A tryptophan sits in a loop beside an otherwise largely helical site on the target, a 4-vinyl reductase (4VR) domain-containing protein from Actinomycetota.

Target sequence: MAGEIEILQERLRALSEALAVLDLAGEEVTGRSAPQLMYFAGKDLGMKESARYDCTDDLEQALRWVFPQSQETWKITLWKNKEDDDFWVYDVEDMFVRLLFEQCPIRESCRVSGTKLGGVACQAIHGYAAGILEKVFGRRVDLHTEHMGQDACLVMLKTDLE

The starting design is an 84-residue minibinder: MSSDAFRVIAIVLMIIIRAFKKAGVDPSEVKEKIKEALEAFLKKHSDDSSESVVDLLLELVDKLRSGDEEDELEALELLEEFLR

Predicted structure:
Amino acid sequence: MAGEIEILQERLRALSEALAVLDLAGEEVTGRSAPQLMYFAGKDLGMKESARYDCTDDLEQALRWVFPQSQETWKITLWKNKEDDDFWVYDVEDMFVRLLFEQCPIRESCRVSGTKLGGVACQAIHGYAAGILEKVFGRRVDLHTEHMGQDACLVMLKTDLE
Amino acid sequence: MSSDAFRVIAIVLMIIIRAFKKAGVDPSEVKEKIKEALEAFLKKHSDDSSESVVDLLLELVDKLRSGDEEDELEALELLEEFLR
Repeated sequence: MAGEIEILQERLRALSEALAVLDLAGEEVTGRSAPQLMYFAGKDLGMKESARYDCTDDLEQALRWVFPQSQETWKITLWKNKEDDDFWVYDVEDMFVRLLFEQCPIRESCRVSGTKLGGVACQAIHGYAAGILEKVFGRRVDLHTEHMGQDACLVMLKTDLE
Repeated sequence: MSSDAFRVIAIVLMIIIRAFKKAGVDPSEVKEKIKEALEAFLKKHSDDSSESVVDLLLELVDKLRSGDEEDELEALELLEEFLR
């Protein structure tokens, strides 16, 4: 029966629009610092919640723990240029890997509600994930969106050298 | 939409409230602004779907109980604070 699917789709639309309204209200209250504030608040919550997770040095396993991945939510893969042999990129004090985020439920919410991607919700969930990942890896972790494409986002996972 | 997606959205809502408190914003001002935004949202929608948003948030909290008990309790407290 199509009624259950239609009810869920309409609830998602309404929830997505409520989220957009809260995003705008949060921006009005906190000003232009709202995305950075949301990232930090998310990271704080993620670190608090991380005690429930085991440790692993397997990045793809850690990502599956933190980002629920199904046929309808997040498909996350490592990305590199074809000529590169290593997914990890090394800078003076940091190293990072690029992650391709597809089928993001927040992107779908923004599309349905007509709001901008890369705002409060994106920052909040990226911070939350980074907080959990710091405990899982035992090292500093930050997520930073490098590019928001038409259907996918390129997100850098940064960590300390060593 | 899967229950994982609803959980993600509930977590985002919880983070928004935590961020306001951490920034030292007056709790009554934050509550009033969120209430105004939700009331404006309900005014813009003339169908049962607008009322269903509140029901959906409450049911989302209930669904989160099956996964992570601590997050479910915090989501419930956040939702109850919003509805006041």

All structures and binding outcomes here are computed predictions, not measurements. Each design is made from, and compared with, the best so far, called the working design.

Design 1: what does V25L+D71K do?

Prediction: the rank is about the same. Neither the starting binder nor this one, altered in a loop and helix 4, can be placed reliably on the target, so there are no contacts to compare. The start remains the working design.

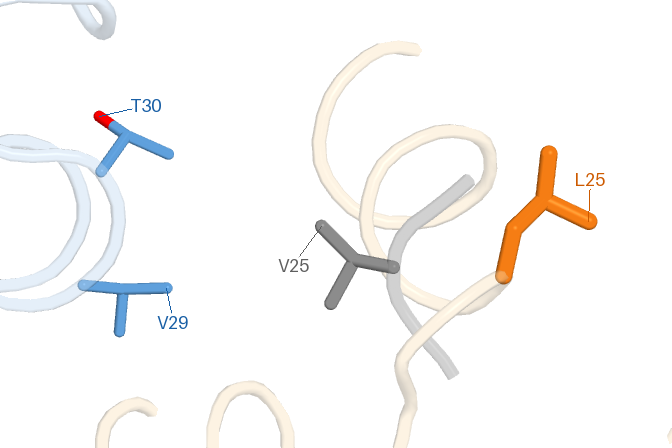
V25L near target V29 and T30, with the old side chain gray, the new one orange and target residues blue. The close-ups each come from a single predicted structure, whose polar contacts are dashed; some don't hold up in repeat predictions, and the text doesn't count them.

Design 2: how does F41W+D71H fare?

Prediction: it ranks about level with the start. The new tryptophan in helix 2 lies against target E17 and V21, while the histidine in helix 4 finds no consistent partner. Neither mutation is kept.

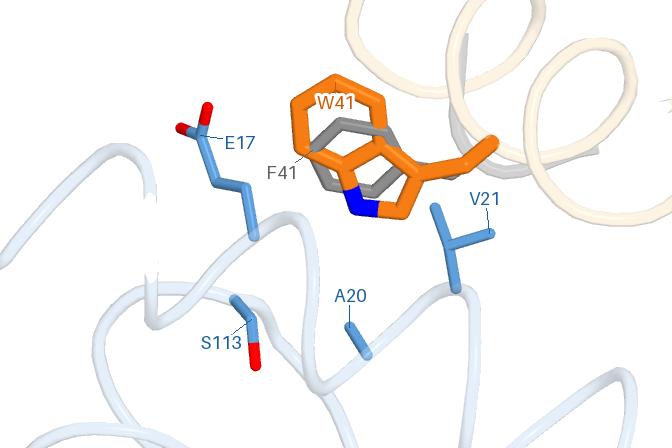
F41W with target E17, A20, V21 and S113, the old binder overlaid on the new pose.

Design 3: what about F41V+V53F?

Prediction: the calculation has no real preference. Shrinking a side chain in helix 2 and enlarging one in helix 3 leaves the binder's placement uncertain, and the working design stands.

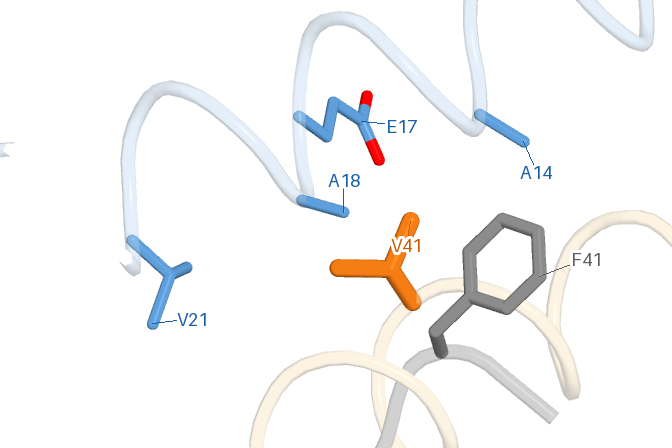
F41V with target A14, E17, A18 and V21, the old binder overlaid on the new pose.

Design 4: what follows from A37G?

Prediction: it ranks higher and becomes the working design. The binder now has a defined pose, with this helix 2 glycine just grazing target V21. Glycine usually costs helix stability, but losing the methyl group may let the helices approach more closely.

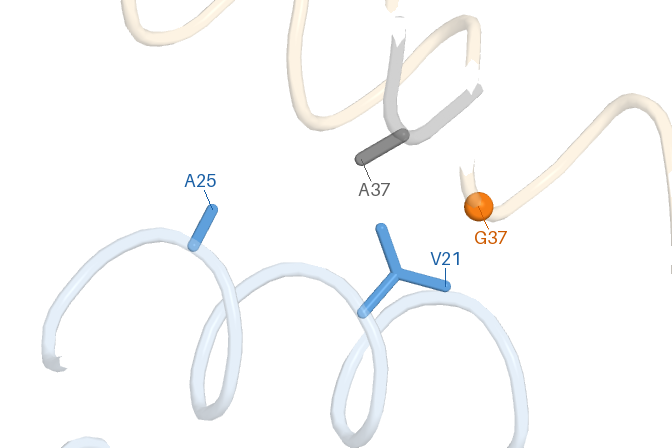
A37G with target V21 and A25.

Design 5: how does A5L+V8I compare?

Prediction: it is predicted to bind far better, and both helix 1 mutations are kept. Binder A5 only brushed target E72 and T73, whereas the leucine rests against target L15 and S109. At position 8, isoleucine retains valine's contacts with target W74 and P105 and also reaches I106 and I125.

The pose shifts, and binder M1 takes over from S2 in hydrogen bonding to target E72. The larger aliphatic side chains probably fill hydrophobic space more completely, though their contributions cannot be separated.

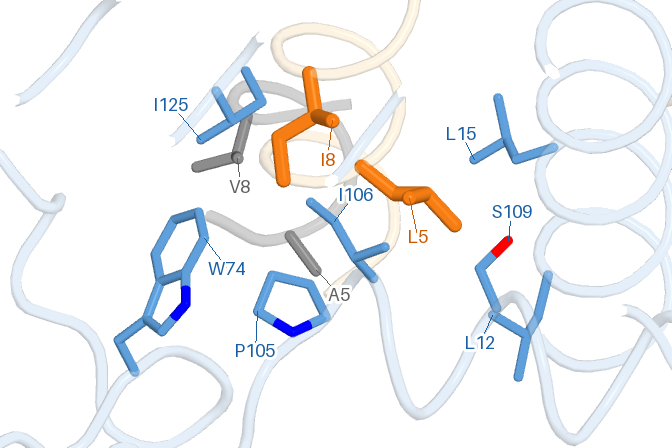
A5L+V8I with target L12, L15, W74, P105, I106, S109 and I125, the old binder overlaid on the new pose.

Design 6: what happens with I34T?

Prediction: it ranks far lower and is dropped. Binder I34, in helix 2, lay against target L22, and with threonine the binder no longer has a reliable pose. A shorter, polar side chain is probably a poor partner for this nonpolar surface.

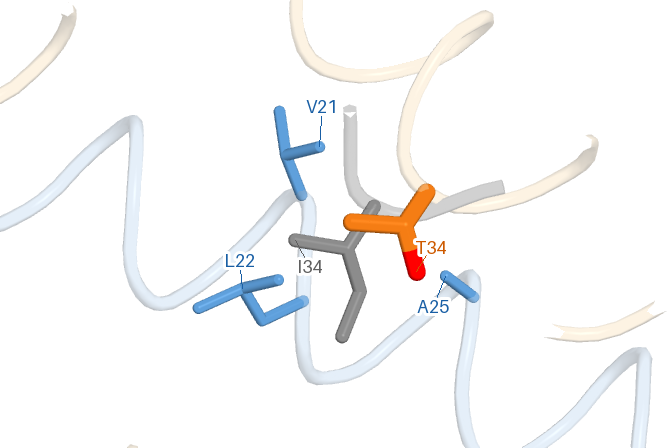
I34T with target V21, L22 and A25.

Design 7: where does H45Y+V53F rank?

Prediction: lower, so the working design stays. In the loop after helix 2, histidine touched target R13, while tyrosine meets R11 and A14 instead. In helix 3, valine touched target A14 and L15, but phenylalanine keeps only L15. Helix 2 also loses contacts with target E17 and V21. The added bulk may disturb the fit, and either mutation could be responsible.

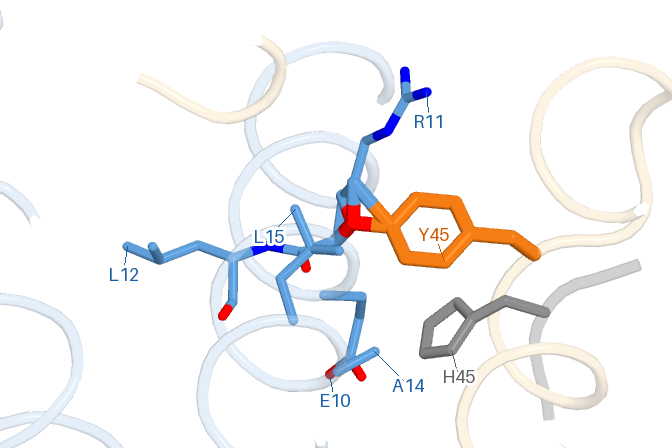
H45Y with target E10, R11, L12, A14 and L15, the old binder overlaid on the new pose.

Design 8: what does F41V+H45Y do?

Prediction: the pair is favored by the calculation and carried forward. Valine at 41 covers target A14 and E17, as phenylalanine did. Where binder H45 reached only target R13, tyrosine lies along E10, R13, A14 and E17 and hydrogen bonds to E17. Elsewhere, binder I34 gains target A25.

The smaller residue at 41 may leave room for the tyrosine ring, which would fit its different contacts in design 7. Neither mutation is tested alone, however.

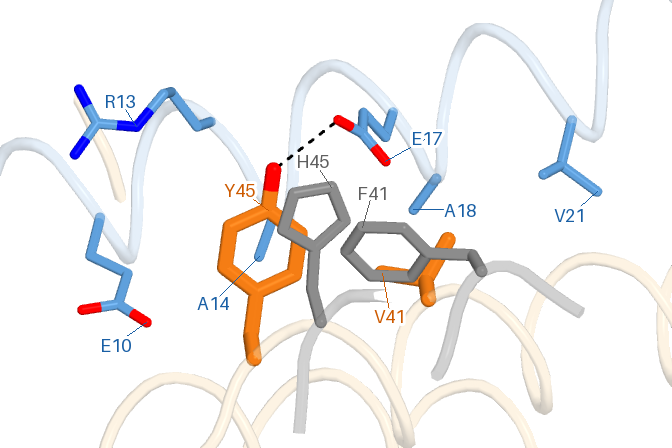
F41V+H45Y with target E10, R13, A14, E17, A18 and V21.

Design 9: how does L38N+Y45H fare?

Prediction: predicted affinity is far lower, and both are discarded. Binder L38, in helix 2, sat against target A18, but asparagine only skims V21. The restored histidine makes marginal contact with target R13 and E17, without the hydrogen bond, and the pose shifts. Losing both a hydrophobic contact and the tyrosine's reach plausibly loosens this side of the interface.

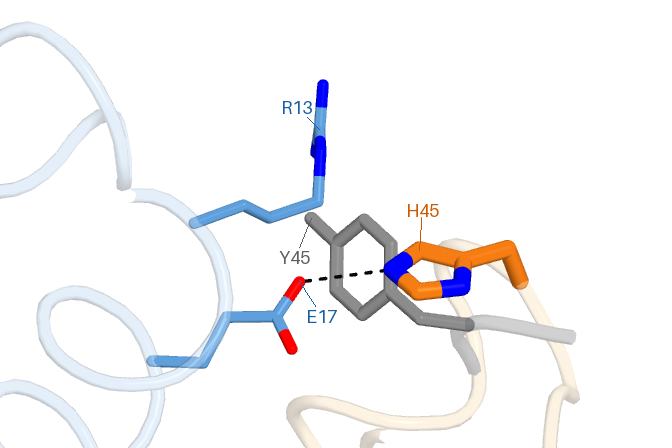
Y45H with target R13 and E17, the old binder overlaid on the new pose.

Design 10: what follows from M1N+V41Y?

Prediction: the pair is strongly disfavored and is not kept. The N-terminal methionine lay against target T73, P105 and E108, whereas asparagine offers only a backbone hydrogen bond to E72. Tyrosine at 41 keeps target E17 but trades A14 for V21, and binder I8 loses target I106. The cost could come from lost packing at the terminus, extra bulk in helix 2, or both.

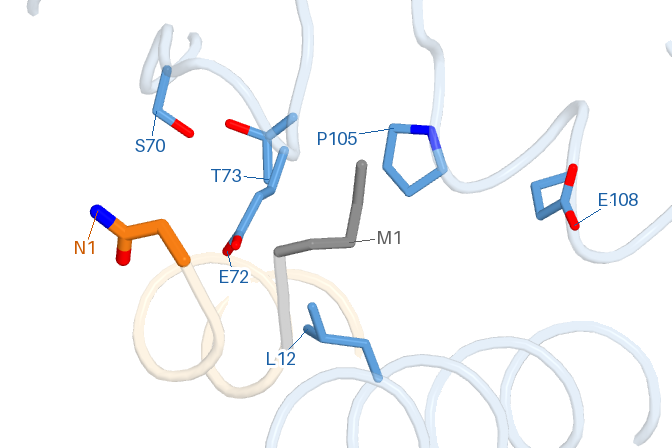
M1N with target L12, S70, E72, T73, P105 and E108.

Design 11: what about L13Y+I16Y?

Prediction: it is predicted to bind far worse, so both helix 1 mutations are dropped. Position 13 only grazes target L22 with either side chain. Tyrosine at 16 retains isoleucine's contacts with target L22, M38 and V120 and adds hydrogen bonds to the backbone of L22 and G26.

However, binder R18, A19 and V30 lose their packing with target D44, M38 and A25, respectively. The rings may push neighboring residues out of place, at a cost the new hydrogen bonds do not repay.

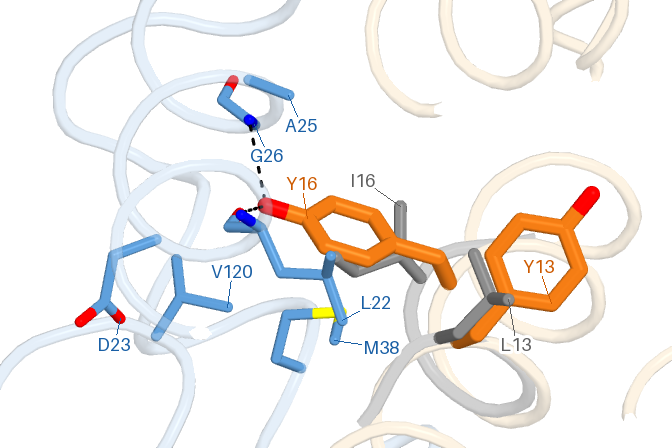
L13Y+I16Y with target L22, D23, A25, G26, M38 and V120.

Design 12: how does V25L+R84Q compare?

Prediction: it ranks higher and becomes the working design. Both are loop positions, with no consistent target contact before or after. Binder D4 loses a hydrogen bond to target T73, and binder E80 loses a salt bridge to target R52. The contacts do not explain the gain.

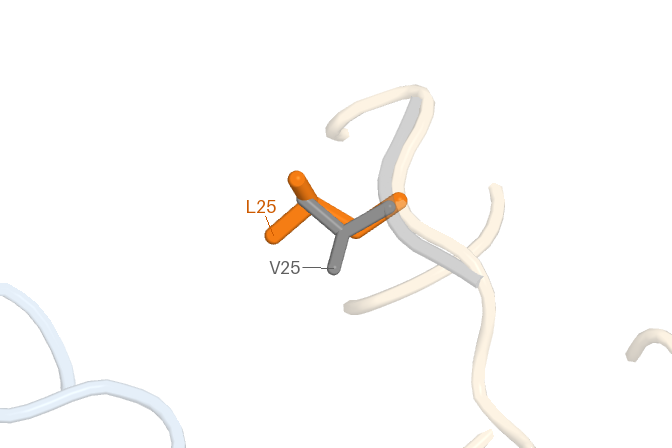
V25L, with no target residue near enough to draw.

Design 13: what happens with F6L?

Prediction: predicted affinity is higher, and the mutation is kept. Both side chains meet target L15 from helix 1. Elsewhere, binder M1, M14 and V53 gain packing with target E72, L45 and R11, respectively, while binder L13 and I34 ease away from target L22. Leucine may preserve the hydrophobic contact while allowing the helices to settle differently.

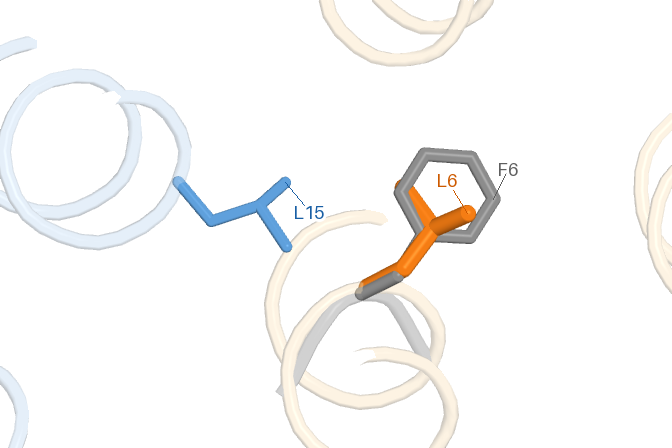
F6L with target L15.

Design 14: where does I34W rank?

Prediction: far lower, so isoleucine stays. It rested on target A25, whereas tryptophan contacts target L22 and hydrogen bonds to its backbone. Binder L6 and V12 lose target L15 and L22, respectively. Together with I34T, this suggests that position 34 needs a nonpolar side chain of moderate size.

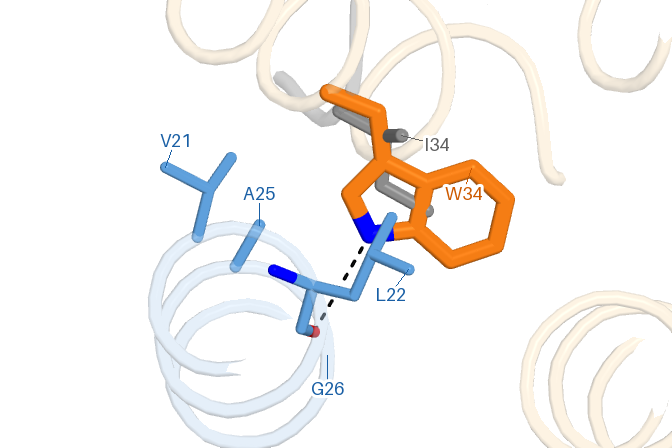
I34W with target V21, L22, A25 and G26.

Design 15: what does L13T do?

Prediction: it is strongly disfavored by the calculation and is discarded. Leucine and threonine both make only glancing contact with target L22, so the local contacts do not explain the drop. Farther off, binder M1 loses target E72 and binder M14 loses target L45. Leucine may support the binder's own fold, a reading also compatible with design 11.

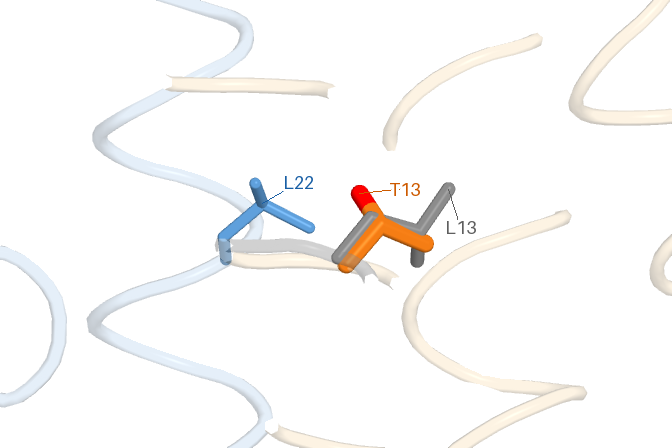
L13T with target L22.

The best overall is design 13, which ranks far higher than the start and has a confidently predicted interface. It carries A5L+F6L+V8I+V25L+A37G+F41V+H45Y+R84Q.

Final sequence: MSSDLLRIIAIVLMIIIRAFKKAGLDPSEVKEKIKEGLEAVLKKYSDDSSESVVDLLLELVDKLRSGDEEDELEALELLEEFLQ

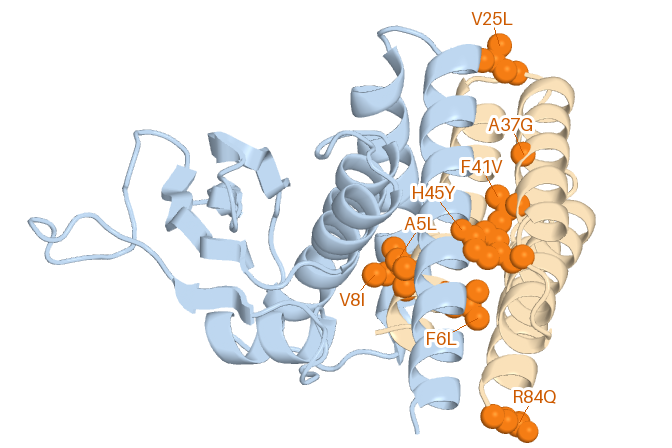
The final complex, with the target pale blue, the binder pale orange and side chains that differ from the start as orange spheres.

The predictions favor a binder whose first helix presents a long aliphatic face. Binder L5, L6 and I9 gather around target L15, and binder I8 fits among target W74, P105, I106 and I125. Binder V12, I15 and I16 continue the strip across target L19, L22, M38 and L45, while methionine at position 1 covers target P105 and E108.

Along helix 2, the favored combination is glycine at 37, medium-sized nonpolar residues at 34, 38 and 41, and a tyrosine just beyond, at 45, that hydrogen bonds to target E17. Modelled salt bridges line the edges, though no mutation tests them directly: binder R18 and K22 with target D44, binder K33 with target E28, binder K44 with target E17, and binder E69 with target K48.

The predictions argue against threonine or tryptophan at 34, and against replacing leucine at 13 despite its slight contact. Designs with asparagine at 1 or 38, tyrosine at 16 or 41, or phenylalanine at 53 bring no gain and mostly rank lower, although each is seen only alongside another mutation. Overall, the calculation favors nonpolar side chains sized to the surface, and an added hydrogen bond does not appear to make up for disturbed packing.